# A helical minibinder against a Legionellaceae DUF1840 protein

A binder at this site has to cover proline, methionine and tryptophan on a surface of short strands and loops, while accommodating polar backbone groups and a rim of acidic side chains. Burying the nonpolar surface is favorable, but any polar group stripped of water needs a new partner.

The target is a DUF1840 domain-containing protein from Legionellaceae: MITFSCDAYENISYFNDVAKSLLSLMGHSGAVPGALTAEEVSEALSNLQQGLGRDKTNSAQKDTDDEEPQISLRKRAVPLISMLEAAVKKKCDVMWS

The starting design is a 67-residue minibinder that meets it with two helices: SNQSSSSASTARTIRRIRRYLRLFADRIRELTDEAKKNGGTPEILAEIAYHERTYDKLAAKLAALLQ

All structures and outcomes here are computed predictions, and none has been checked by experiment. Each replacement is made in the binder, starting from the working design, meaning the best one so far.

## The acidic rim and the Met95 patch

The first design changes lysine 57 to asparagine on helix 2, where the lysine lies against target Thr37 and forms a salt bridge with Glu40. Predicted affinity decreases. Asn57 only grazes Thr37, and a shorter, neutral side chain probably cannot make up for the lost charge pair.

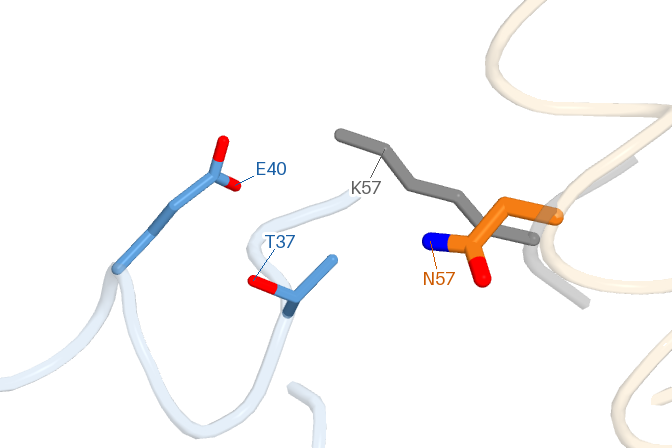
Lysine 57 to asparagine, with the old side chain in gray, the new in orange, and target Thr37 and Glu40 in blue. Here and below, any dashes link polar atoms that lie close in one sampled model; the text follows the consensus of the predictions, so the two can differ.

The next design combines arginine 16 to valine, leucine 23 to arginine, arginine 27 to methionine and lysine 61 to alanine. Arg16 pairs with target Asp7 and touches Met95, Leu23 and Arg27 rest on target Pro33, and Lys61 pairs with target Asp93. The set is predicted to be very damaging. No reliable binding arrangement emerges, perhaps partly because salt bridges are removed from both helices.

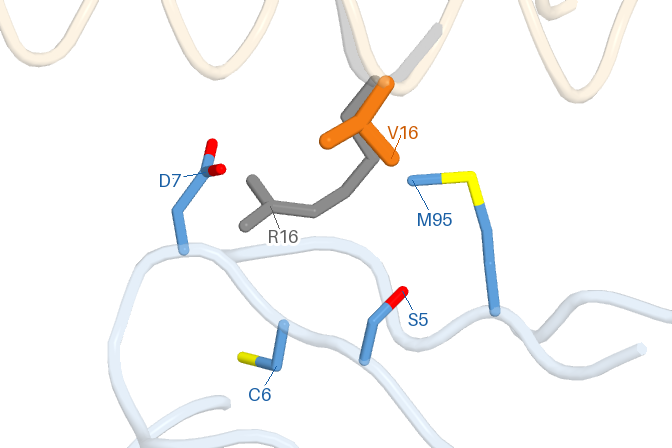
Arginine 16 to valine, laid onto the earlier pose near target Asp7 and Met95.

Leucine 58 to alanine shortens a helix 2 side chain that sits against target Met95. This is a much poorer predicted binder. Ala58 keeps no stable contact, and although binder Tyr20 gains a hydrogen bond to the Met95 backbone, the lost nonpolar packing apparently matters more.

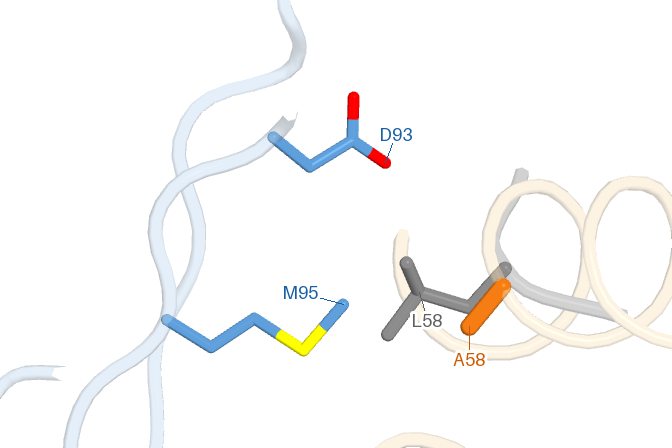
Leucine 58 to alanine, beside target Asp93 and Met95.

## The aromatic center

Along helix 1, one design changes threonine 13 to serine, tyrosine 20 to tryptophan, leucine 23 to isoleucine and phenylalanine 24 to methionine. Thr13 hydrogen-bonds to target Asp7, while Tyr20 bonds to target Ser5 and lies across Met95, Trp96 and Ser97. Leu23 and Phe24 share target Pro33, with Phe24 also covering Gly34. Predicted affinity decreases sharply. Ile23 keeps Pro33, but Trp20 and Met24 shift toward target Ala35, and Leu58 leaves Met95. Asp7 loses Ser13 and pairs with binder Arg12 instead of Arg16, suggesting that the whole interface has slipped.

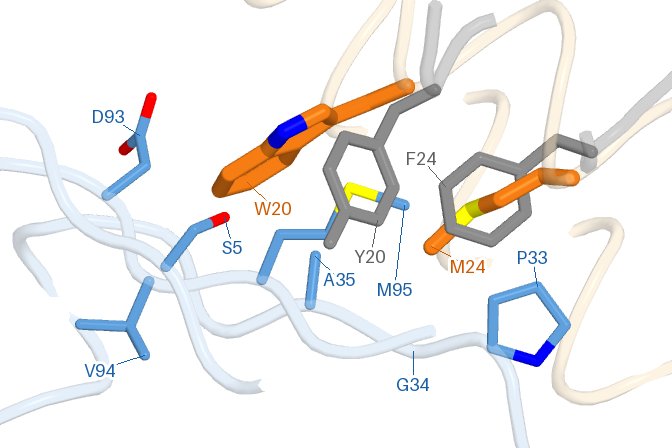
Tyrosine 20 to tryptophan and phenylalanine 24 to methionine, near target Gly34, Ala35 and Met95.

Tyrosine 20 to tryptophan now comes with arginine 16 to lysine, threonine 54 to arginine and leucine 58 to phenylalanine. Thr54 only brushes target Ala35, while the other original residues all touch Met95. The combination is expected to hurt. Lys16 still pairs with target Asp7, Arg54 reaches Glu40 and the Ala35 backbone, and Trp20 meets Asp93 and Met95. However, Phe58 trades Met95 for target Ala35, Thr37 and Asp93, and Thr13 loses its hydrogen bond. Disturbed packing may outweigh the new polar contacts.

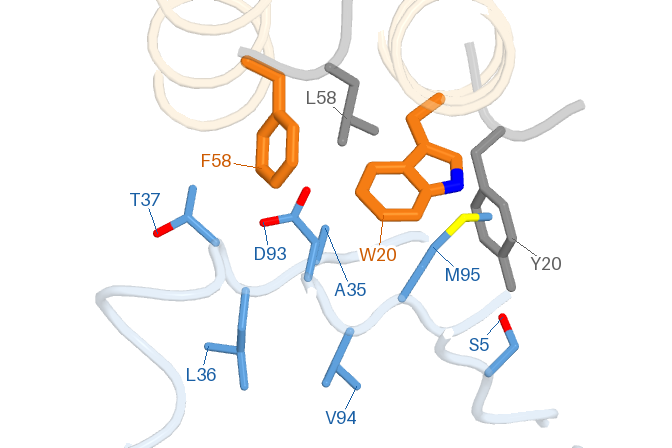
Tyrosine 20 to tryptophan and leucine 58 to phenylalanine, near target Ala35, Thr37, Asp93 and Met95.

Phenylalanine 24 to arginine replaces only the ring over target Pro33 and Gly34. It is predicted to be very harmful. The binder no longer docks convincingly, plausibly because a flexible, charged chain suits this uncharged patch poorly.

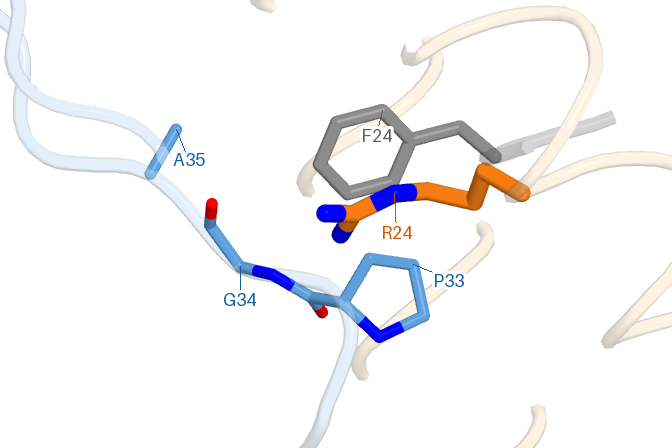
Phenylalanine 24 to arginine, with target Pro33, Gly34 and Ala35.

Another design changes arginine 16 to histidine, phenylalanine 24 to tyrosine, arginine 27 to methionine and histidine 51 to tyrosine. Arg16 contacts target Asp7 and Met95, and the others surround target Pro33. The result is a far poorer predicted binder. Its placement is too uncertain to read contacts from, and no single replacement can be blamed.

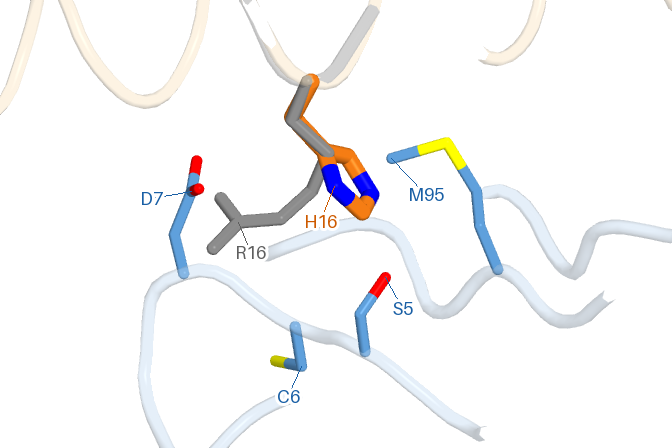
Arginine 16 to histidine, superimposed on the earlier pose beside target Asp7 and Met95.

Phenylalanine 24 to tryptophan enlarges the ring covering target Pro33 and Gly34. Predicted affinity decreases steeply, and no dependable complex is modelled. Aromatic character alone seems insufficient here, and the indole may be too large.

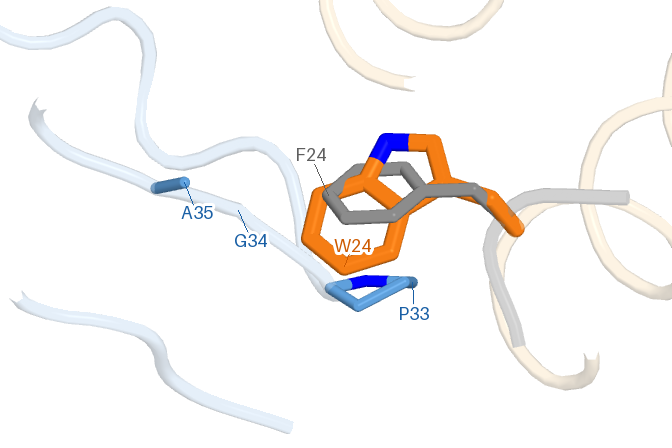
Phenylalanine 24 to tryptophan, with target Pro33, Gly34 and Ala35.

Tyrosine 20 to tryptophan is next made alone, replacing the ring that bonds to target Ser5 and spans Met95 through Ser97. It is predicted to be harmful. Trp20 covers the same strand residues but lacks the Ser5 bond, so either that loss or the added bulk could be responsible.

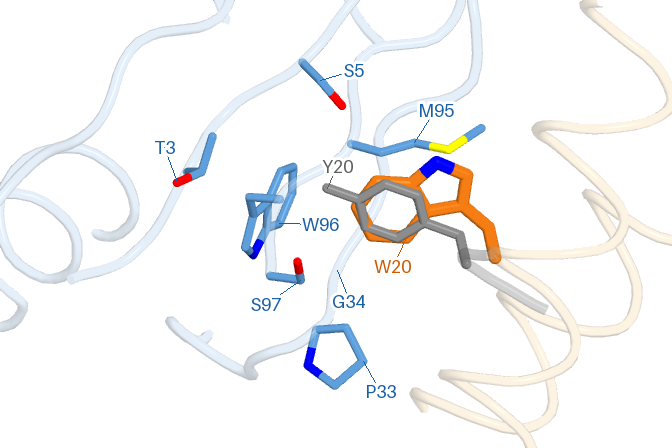
Tyrosine 20 to tryptophan, near target Ser5, Met95, Trp96 and Ser97.

Arginine 16 to leucine, tyrosine 20 to glycine, phenylalanine 24 to tyrosine and lysine 61 to glutamine together alter the partners of target Asp7, the Met95 strand, Pro33 and Asp93. This is expected to hurt badly. The binder finds no credible position, which may reflect losing a central ring along with flanking charges.

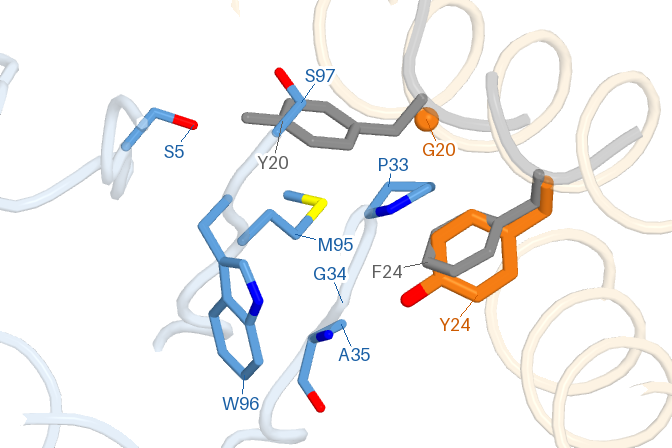
Phenylalanine 24 to tyrosine and tyrosine 20 to glycine, placed on the earlier pose near target Pro33 and Met95.

Tyrosine 20 to phenylalanine removes just the hydroxyl from the side chain that bonds to target Ser5 and covers the Met95 strand. Predicted affinity increases, and this becomes the working design. Phe20 retains Met95, Trp96 and Ser97 and, in this model, also reaches Pro33. The Ser5 bond thus looks dispensable, making size or shape the likelier problem with tryptophan.

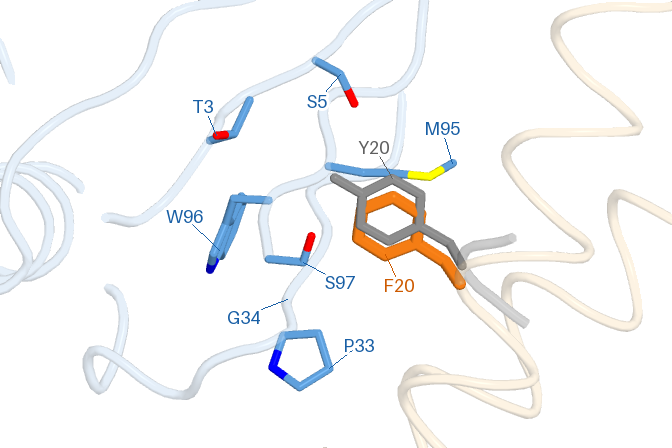
Tyrosine 20 to phenylalanine, among target Ser5, Pro33, Met95, Trp96 and Ser97.

## Around Pro33

On that background come phenylalanine 20 to leucine, leucine 23 to histidine, phenylalanine 24 to glutamate and arginine 27 to lysine, all at positions touching target Pro33. They are predicted to be severely damaging. No trustworthy pose remains, probably because a largely nonpolar face loses both rings and gains polar groups.

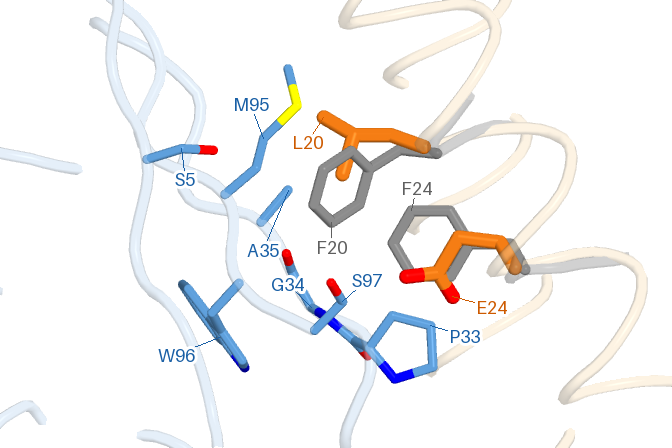
Phenylalanine 20 to leucine and phenylalanine 24 to glutamate, overlaid on the earlier pose near target Pro33 and Met95.

The following design changes the binder's alanine 35 to valine, lysine 37 to arginine, alanine 49 to aspartate and histidine 51 to glutamine. Only His51 has a consistent target contact, against Pro33. The set is predicted to be advantageous, and all four replacements enter the working design. Gln51 hydrogen-bonds to the Pro33 backbone, while the others still make no lasting contact. That bond may contribute, but its effect cannot be separated from theirs.

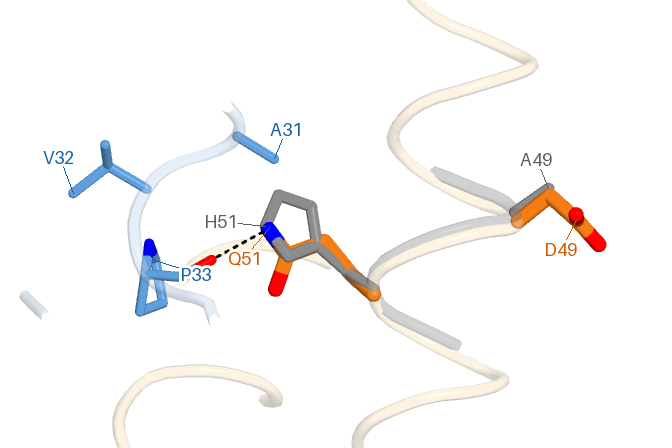
Histidine 51 to glutamine and alanine 49 to aspartate, with target Ala31, Val32 and Pro33.

Next come phenylalanine 20 to tyrosine, leucine 23 to proline, glutamine 51 to glutamate and lysine 61 to valine. Phe20 covers the target's Met95 strand, Leu23 and Gln51 meet Pro33, and Lys61 now touches target Thr37 and pairs with Glu39 and Asp93. Predicted affinity decreases greatly, leaving the binding mode unresolved. Proline may distort helix 1, and the charge changes probably suit the acidic rim poorly.

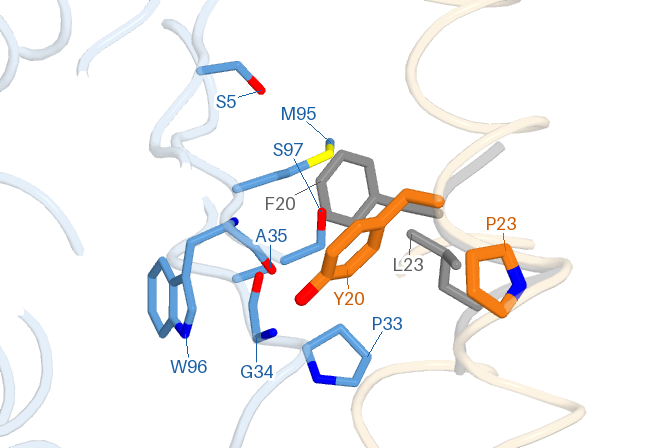
Phenylalanine 20 to tyrosine and leucine 23 to proline, laid onto the earlier pose near target Pro33 and Met95.

Arginine 19 to isoleucine, phenylalanine 20 to isoleucine, arginine 27 to phenylalanine and leucine 58 to phenylalanine are made together. Arg19 skims target Ser97, Arg27 touches Pro33, and Phe20 and Leu58 share Met95. This is a much poorer predicted binder, with no well-defined docking. Added hydrophobicity apparently cannot substitute for matching shape.

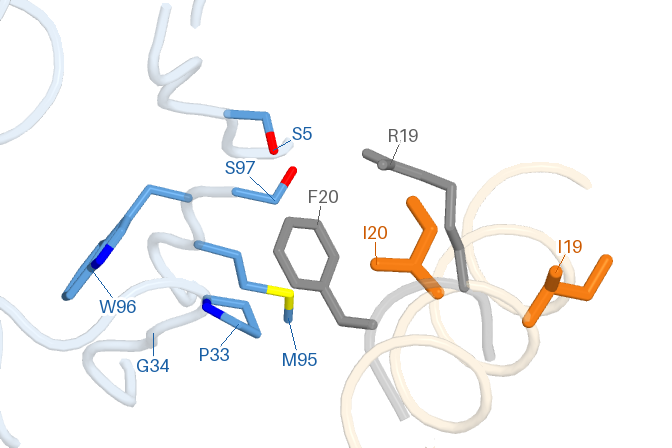
Phenylalanine 20 to isoleucine and arginine 19 to isoleucine, set on the earlier pose beside target Met95 and Ser97.

## The Asp7 loop and the binder's outer surface

Another design combines threonine 10 to serine, arginine 16 to lysine, glutamine 51 to leucine and alanine 63 to lysine. Arg16 pairs with target Asp7 and touches Cys6 and Met95, Gln51 bonds to the Pro33 backbone, and the others lack stable contacts. The set is predicted to be tolerated, with no clear gain, and is not kept. Lys16 preserves the salt bridge and bonds to target Ser5, while Leu51 scarcely reaches Pro33. Either the Gln51 bond is worth little or the other replacements compensate.

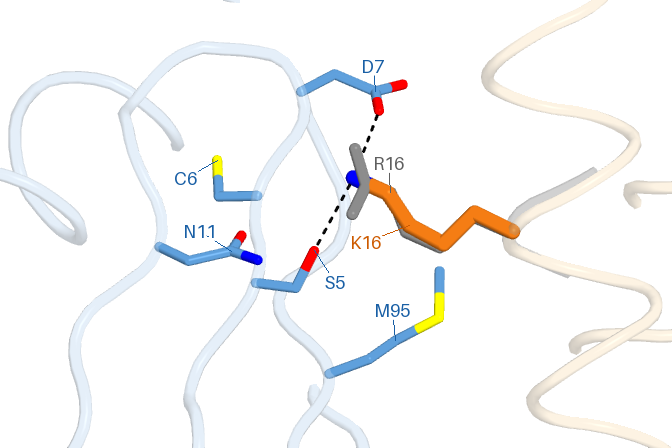
Arginine 16 to lysine, near target Ser5, Cys6, Asp7 and Met95.

Lysine 36 to arginine alters a helix 1 position with no persistent target contact. Predicted affinity is essentially unchanged, and the working design keeps lysine. Arg36 also stays clear of the target and carries the same charge, which likely explains the result.

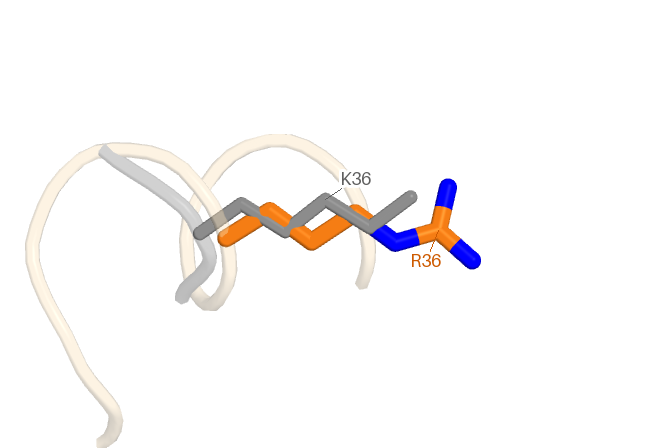
Lysine 36 to arginine, with no target residue close enough to draw.

Threonine 13 to arginine, arginine 16 to serine, phenylalanine 20 to valine and lysine 57 to tyrosine change the partners of target Asp7, the Met95 strand, Thr37 and Glu40. Together they are expected to hurt greatly. Arg13 takes over the Asp7 salt bridge and Tyr57 bonds to target Asp93, but Ser16 hardly reaches Met95 and Val20 holds only that residue. The Glu40 pairing disappears, and binder Lys61 loses Thr37, Glu39 and its packing against Asp93. The new polar contacts probably cannot repay these losses.

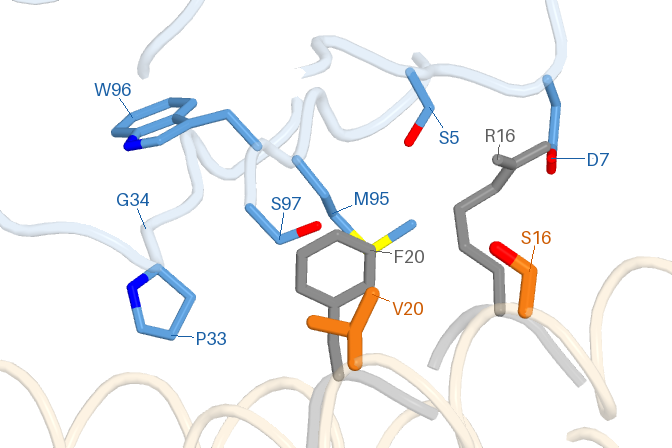
Phenylalanine 20 to valine and arginine 16 to serine, near target Asp7, Met95, Trp96 and Ser97.

## The whole interface

The best design carries tyrosine 20 to phenylalanine, alanine 35 to valine, lysine 37 to arginine, alanine 49 to aspartate and histidine 51 to glutamine. It is a far better predicted binder than the start, with a confidently modelled interface.

Its sequence is: SNQSSSSASTARTIRRIRRFLRLFADRIRELTDEVKRNGGTPEILAEIDYQERTYDKLAAKLAALLQ

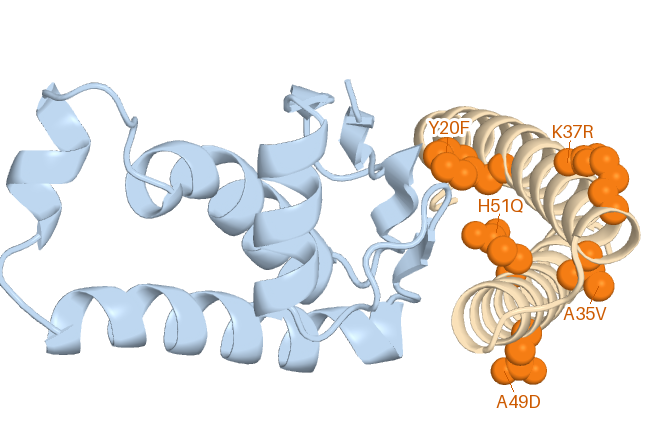
The final complex, with the target pale blue, the binder pale orange and side chains that differ from the start as orange spheres.

The predictions favor a closely fitted nonpolar center: binder Phe20 on target Met95, Trp96 and Ser97, Phe24 over Pro33 and Gly34, and Leu58 against Met95. Single replacements support each of these choices, as well as Lys57 opposite target Glu40.

With less direct support, they favor a positive side chain at binder position 16 for target Asp7, Lys61 for Glu39 and Asp93, and Leu23, Arg27 and Gln51 around Pro33. Binder Tyr50 bonds to target His28 and the Ala35 backbone, but is never varied. The changes to avoid, on these predictions, are tryptophan at binder position 20 or 24, arginine at 24, shrinking Leu58 to alanine, and stripping the positive charges that face the target's acidic rim.